# Mutating a nanobody against a Methanomicrobiales protein adenylyltransferase

The target is a protein adenylyltransferase from Methanomicrobiales: MPKHSLNKKIRESVIAILEKHGAERIAVFGSYARGEAGKKSDIDLLVRFRTPKSLIQLVQIEDEIKKATHTNVDLVTENAVSPYLAGPIRRDEVVIFG

The starting nanobody, numbered sequentially rather than by an antibody scheme: QVQLVETGGGLVQAGGSLRLSCAASGNTSSILVTGWYRQAPGKQRELVAAIDREDSTVYADSVQGRFTISRDNAKNAVYLQMNSLTPEDTAVYFCNAEAAIPGLPGRHEQYWGQGTQVTVSS

Co-folded model of the target and the binder:
């Protein structure tokens, strides 16, 4: 039961912020990619950065996105995702940049 | 499962100091990042400071040089020392922990405290 989808304005802001921080590829996965997101769902994003980001840097980037879009995001980097998770993410992912 | 309890908020005059404490209980070994966020009336909740297990820290620009985050592993506690307070620091301050999910490397769960009010009067 889809309740909310990622609107164009939010998507464009997410791309701009992540690109500013060196993102080369951005994909949506999880409930937003499957059309199952609720009003309070976080947006799951799989991101490849040109240079690795620490957890602390990811926290800062997430906060910047929240301030700009009023939407919570959960950033997962490609090099941090385990092989166990890669299959499900790849099946559902929707690439929005790169 | 992690529970977070904030203490140390209150009313203080501008130029004063407060020290917030965040005590963690439950599965505290899973915590990777602990941070402080704040929310003023009518505004979005924003990051104030965060610290990881290696004591790397980040701060919002508005608090850099005035606030210091630290942790005490033995007590499972994280502290925010807030100096040179101004009325613009008035907000509810929330502790947040980002914890590993067993079996799902790269995915994290967030836990929040109930918040503690900080009011800075001029």
């Amino acid at each position: 039961m889809p309740k909310h989808s990622l609107n164009k304005k939010i998507r464009e802001s997410v791309i701009a912020i992540l690109e500013k921080h060196g993102a080369e590829r951005i994909a949506v996965f999880g409930s937003y990619a499957r059309g199952e997101a609720g009003k309070k769902s976080d947006i799951d994003l799989l991101v490849r950065f040109r240079t690795p980001k620490s957890l602390i840097q990811l926290v800062q980037i997430e906060d910047e996105i929240k301030k700009a879009t009023h939407t919570n995001v959960d950033l997962v980097t490609e090099n941090a995702v385990s092989p166990y998770l890669a299959g499900p993410i790849r099946r559902d992912e929707v690439v929005i940049f790169g | 499962q992690v529970q977070l309890v904030e203490t140390g908020g209150g009313l203080v005059q501008a130029g004063g100091s407060l020290r917030l404490s965040c005590a963690a209980s439950g599965n505290t070994s899973s915590i990777l990042v602990t941070g402080w966020y704040r929310q003023a009336p009518g505004k979005q909740r924003e990051l104030v400071a965060a610290i990881d297990r290696e004591d790397s820290t980040v701060y919002a620009d508005s608090v850099q040089g005035r606030f210091t985050i630290s942790r005490d592993n033995a007590k499972n506690a994280v502290y925010l020392q807030m100096n040179s307070l101004t009325p613009e620091d008035t907000a509810v301050y929330f502790c947040n922990a980002e914890a590993a999910i067993p079996g799902l490397p790269g995915r994290h769960e967030q836990y929040w405290g109930q918040g503690t009010q900080v009011t800075v009067s001029s």

All structures and binding effects here are predictions, and experiments might show something different.

## S56T/V58I

The predicted result for S56T/V58I is a large setback. In the parent's CDR2, V58 rests against target I56 and Q60, while S56 grazes I56. Each mutation adds a methyl group, and the variant has no reliable pose, so there may be little spare room against this helix.

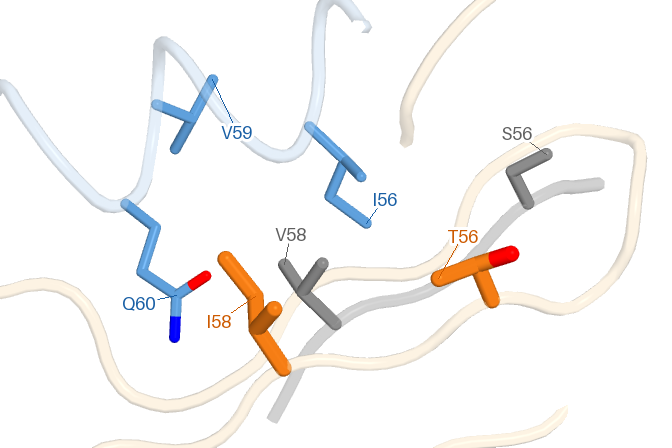
V58I and S56T beside target I56, V59 and Q60, with old side chains gray, new ones orange and target residues blue. Only one of the repeated predictions is pictured each time, with dashes for its possible hydrogen bonds; the text counts only contacts that most of the models share.

## L32F/A50V

For the L32F/A50V variant, the computed strength of binding shrinks sharply. The parent's L32, in CDR1, leans on target L55, and A50, in CDR2, just reaches target I56. Both replacements are bulkier, which suggests crowding, though the model offers no trustworthy complex to inspect.

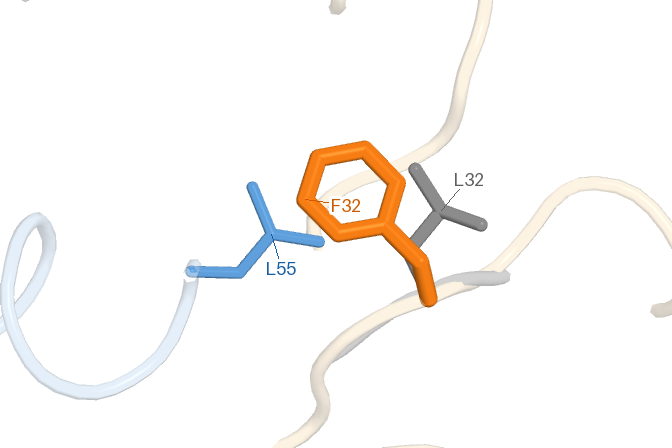
L32F near target L55, laid onto the parent's pose.

## L32I/T57A

Where L32I/T57A is made, predicted affinity falls steeply and the docking becomes uncertain. Isoleucine moves the branch point of the side chain facing target L55, while alanine trims a CDR2 residue that only brushes target I56. Either could be responsible.

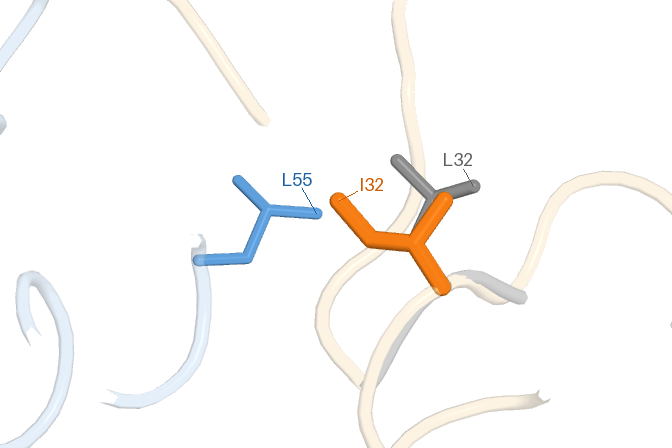
L32I superimposed on the parent's pose, with target L55.

## I51L/H108T

The I51L/H108T variant, set against the parent, is modelled as a far weaker binder, with no dependable pose. Binder I51 and H108 make only glancing contact with target I56 and L55, respectively, so the contacts do not explain a loss this large.

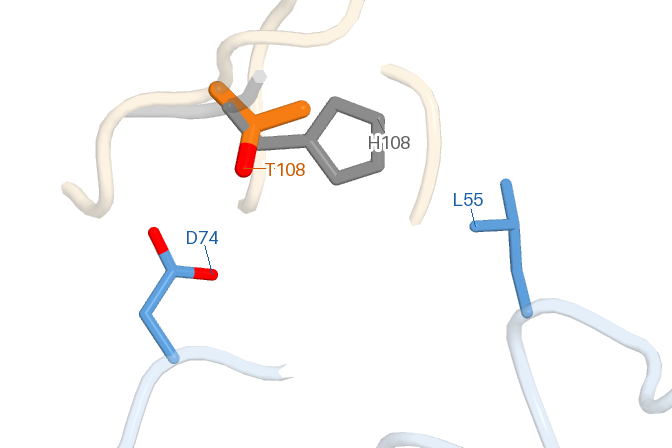
H108T laid onto the parent's pose, near target L55 and D74.

## Y59D/L104Y

With Y59D/L104Y, the complex is expected to form about as readily as before. Binder position 59 gives up a marginal contact with target Q60, and Y104 in CDR3 lies against target L85 as leucine did. Both sites seem to have some tolerance. The starting design remains the parent.

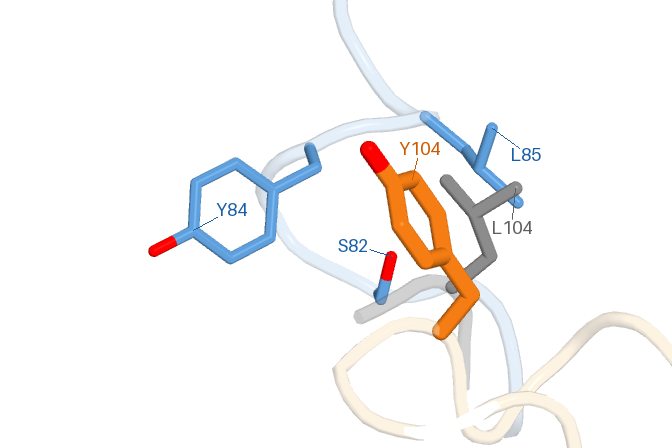
L104Y beside target S82, Y84 and L85.

## E54D/E98Y

E54D/E98Y greatly improves predicted binding. The parent holds E98 of CDR3 close to target E62, an unfavorable pairing of negative charges. Tyrosine removes that charge, hydrogen-bonds to E62 and lays its ring against target L55 and V59. Binder V33 also gains contact with target I56, and binder R107 with target V76.

Binder position 54 makes no lasting contact before or after, so E98Y is the likelier cause, although it is not tested alone. Both mutations are carried forward in the new parent.

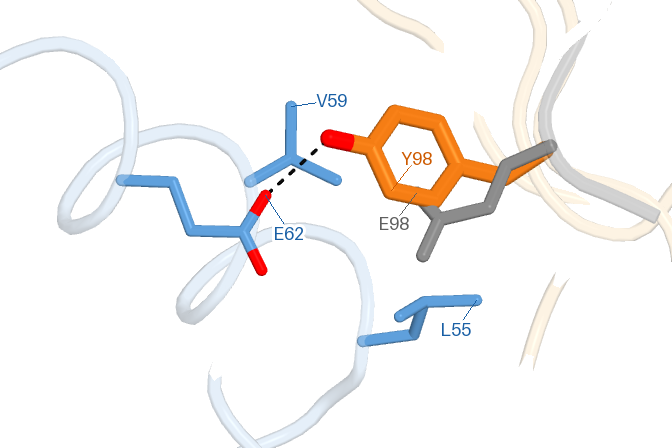
E98Y among target L55, V59 and E62.

## V33I/A50Y

For V33I/A50Y, the prediction is a major setback. Binder V33 sits against target L55 and I56, and binder A50 against I56. Once both are enlarged, the nanobody cannot be placed with confidence. A tyrosine may simply not fit where a methyl group did.

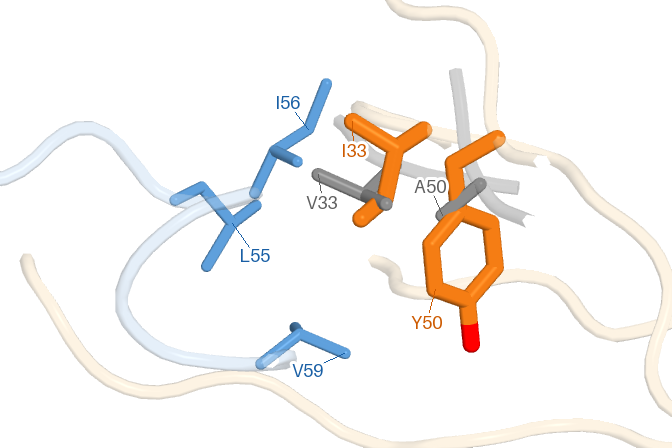
V33I and A50Y with target L55, I56 and V59.

## L104F/G106L

For the L104F/G106L variant, modelled binding strength declines. In the parent, G106 of CDR3 forms a main-chain hydrogen bond with target A80. Leucine trades this for contact with target V76, V81, L85 and I89, while F104 lets go of L85. Binder P105 shifts from target S82 to L85, Y98 loses target L55, and R107 loses target F29. The added hydrophobic contact apparently does not pay for disturbing the loop.

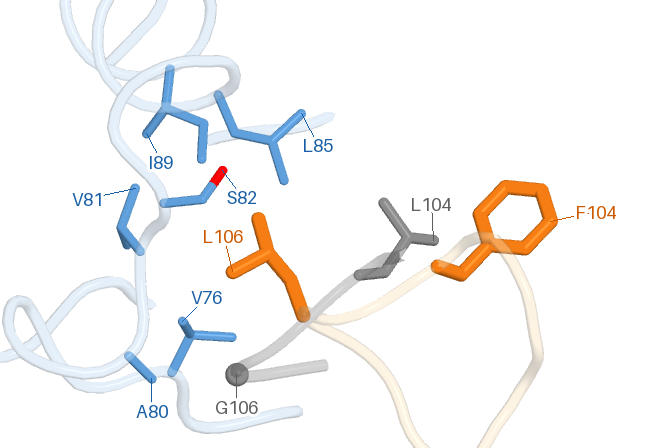
G106L and L104F with target V76, A80, V81, S82, L85 and I89.

## Y59W/R107G

Where Y59W/R107G is made, the binder's computed affinity slips. R107 lies across target F29 and V76 and forms salt bridges with target D44 and D74, all of which glycine forfeits. Binder L47, L104 and P105 also lose target Q60, L85 and S82, respectively. A new backbone hydrogen bond between W59 and target Q60 seems too little compensation.

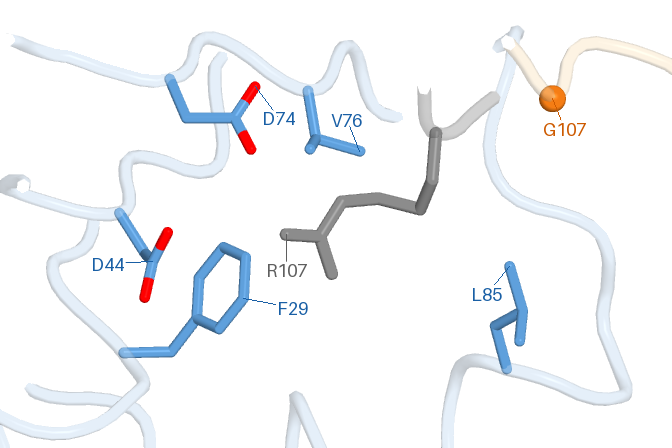
R107G with target F29, D44, D74, V76 and L85.

## V33W/H108L

Compared with the parent, V33W/H108L is predicted to be a much weaker binder, and no convincing pose emerges. Both parent residues touch target L55, and V33 also meets target I56. Tryptophan is plausibly too large for the valine's place, though losing the histidine may contribute.

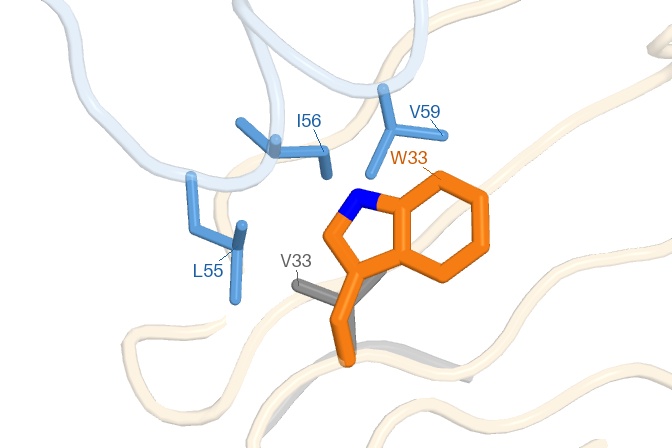
V33W laid onto the parent's pose, with target L55, I56 and V59.

## Y59R/G106L

If the binder takes on Y59R/G106L, its complex is expected to form less readily. R59 only skims target Q60, as tyrosine did. L106 contacts target V76, A80, V81 and L85 but again lacks the main-chain hydrogen bond. Binder L104, P105 and R107 lose target L85, S82 and V76, respectively. Both G106L variants thus suggest that leucine gains its contacts at its neighbors' expense.

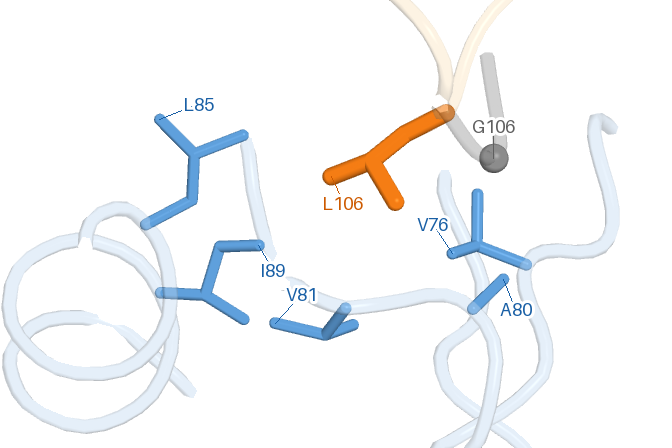
G106L among target V76, A80, V81, L85 and I89.

## L104R/R107F

L104R/R107F improves binding in the model. F107 gives up the salt bridges to target D44 and D74 but keeps target F29 and V76 and adds I89. R104 maintains the contact with target L85, presumably through its aliphatic stem.

An aromatic ring may suit this hydrophobic patch better than a charge that is costly to desolvate, though the two mutations' effects cannot be separated here. This variant becomes the parent.

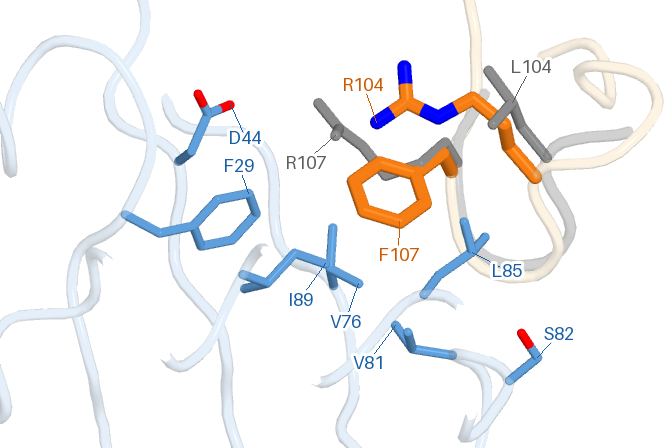
R107F and L104R with target F29, D44, V76, V81, S82, L85 and I89.

## Y98H/F107R

Y98H/F107R amounts to a large predicted setback. H98 keeps only target V59, losing target L55 and the hydrogen bond to E62. R107 recovers its salt bridges to target D44 and D74 but drops I89. Histidine is probably too short to do both the polar and the hydrophobic work of tyrosine, and the reversion at 107 may add to the loss.

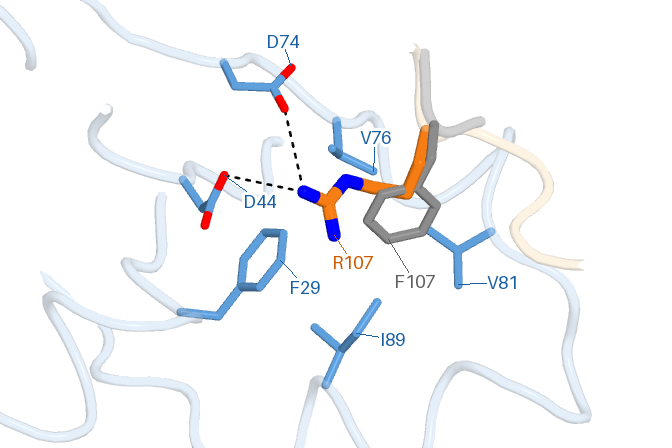
F107R with target F29, D44, D74, V76, V81 and I89.

## Y98E/G106A

For the Y98E/G106A variant, predicted binding strength drops steeply. Glutamate removes the ring from target L55 and V59 and puts a negative charge back beside target E62. A106 rests on target A80 and V81, where the parent's glycine only grazes V76 and A80. The result mirrors the earlier gain and again points to position 98.

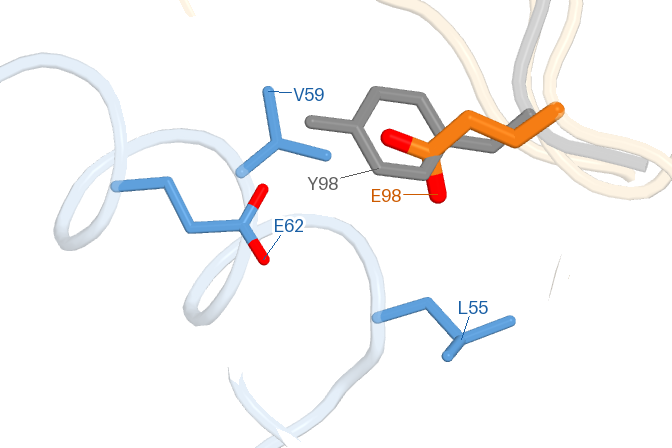
Y98E beside target L55, V59 and E62.

## I51F/H108F

With I51F/H108F in place, modelled affinity decreases. F108 contacts target L55 as histidine did, and position 51 still hardly reaches target I56. The losses lie elsewhere: binder L47 leaves target V59 and binder A50 leaves target I56, perhaps because the larger side chains shift how the nanobody sits on the helix.

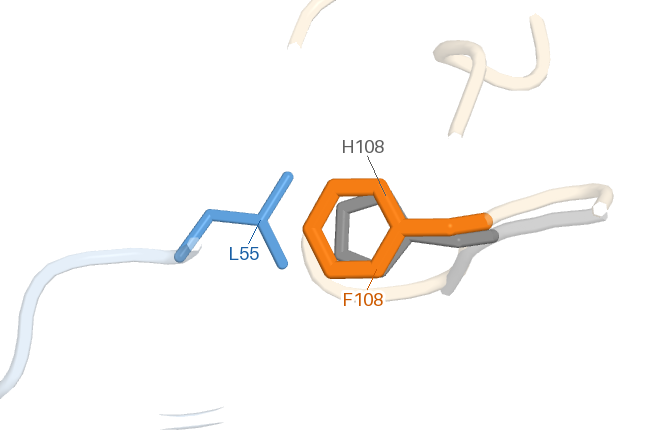
H108F next to target L55.

## V33E/V58T

The V33E/V58T variant is computed to bind far more weakly than the parent, and its pose is unresolved. Between them, the two valines cover target L55, I56 and Q60. Introducing a carboxylate and a hydroxyl against this largely nonpolar surface probably carries a desolvation penalty.

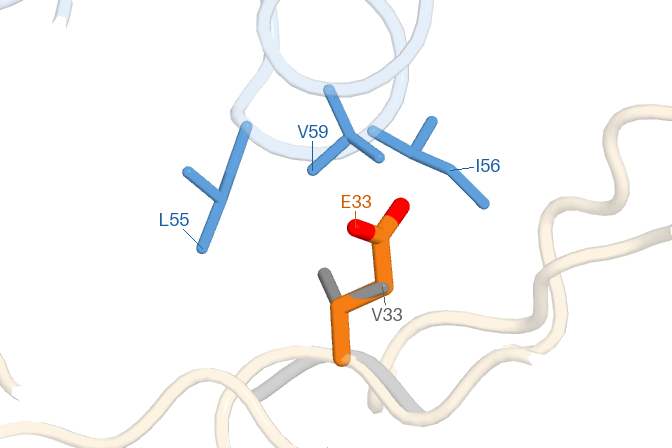
V33E superimposed on the parent's pose, with target L55, I56 and V59.

## D52R/T57S

If the binder carries D52R/T57S, the complex is predicted to form much less readily. Both CDR2 residues touch target I56 only lightly in the parent, and the variant has no credible pose. Arginine adds length and reverses the charge, but the contacts leave the cause open.

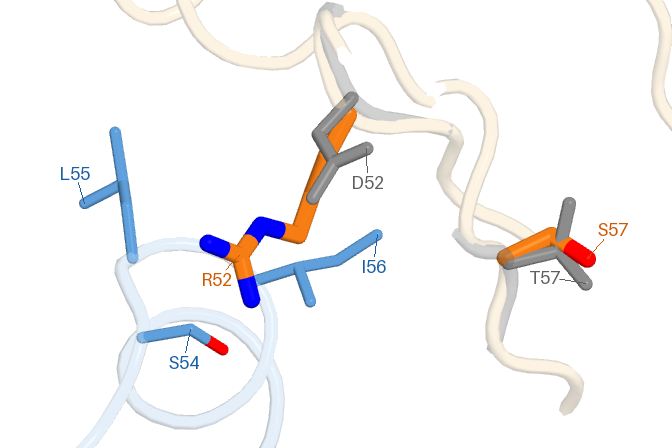
D52R and T57S laid onto the parent's pose, near target S54, L55 and I56.

## I51L/F107I

I51L/F107I weakens predicted binding. I107 holds target V76 but loses F29 and I89, suggesting that this patch needs the reach of a ring as well as hydrophobicity. L51 stays at the fringe of target I56, although I51L appears in an earlier weakened variant too and may share the blame.

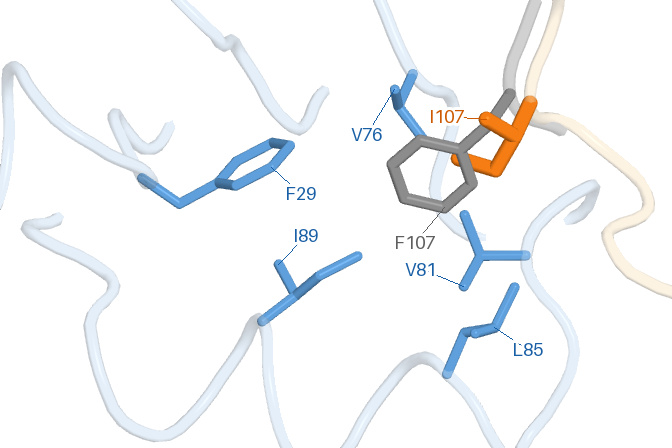
F107I with target F29, V76, V81, L85 and I89.

## E54D/E98Y/L104R/R107F and what the target wants

The best design carries E54D/E98Y/L104R/R107F, has a confidently modelled interface and is predicted to bind far better than the start: QVQLVETGGGLVQAGGSLRLSCAASGNTSSILVTGWYRQAPGKQRELVAAIDRDDSTVYADSVQGRFTISRDNAKNAVYLQMNSLTPEDTAVYFCNAYAAIPGRPGFHEQYWGQGTQVTVSS

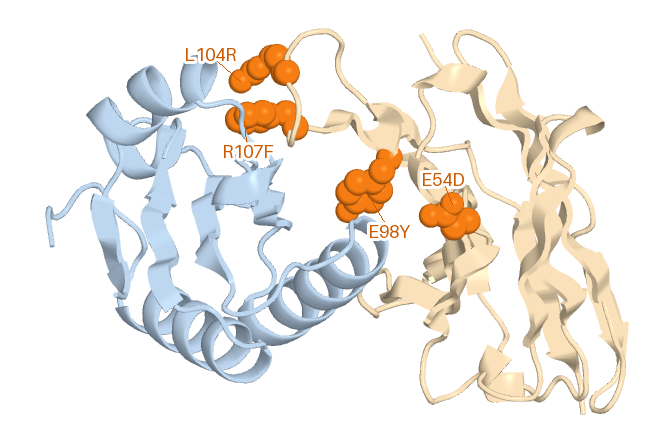
The whole final complex, with the target pale blue, the binder pale orange and the mutated side chains as orange spheres.

The predictions favor two aromatic anchors in CDR3. Tyrosine at 98 covers target L55 and V59 while hydrogen-bonding to E62, and phenylalanine at 107 spans target F29, V76 and I89. Position 104 looks more permissive, since leucine, tyrosine and arginine can all contact target L85.

Around target L55 and I56, the models favor keeping the binder's aliphatic L32, V33, A50 and V58, along with H108. The framework, never mutated here, also contributes: Q44 hydrogen-bonds to target H70, E46 pairs with target K67, and L47 lies against target V59, Q60 and D63.

The predictions argue against an acid at 98, leucine in place of G106, a smaller residue at 107, and extra bulk or polarity where CDR1 and CDR2 meet the helix. Because every variant pairs two mutations, each of these single-position preferences remains an inference.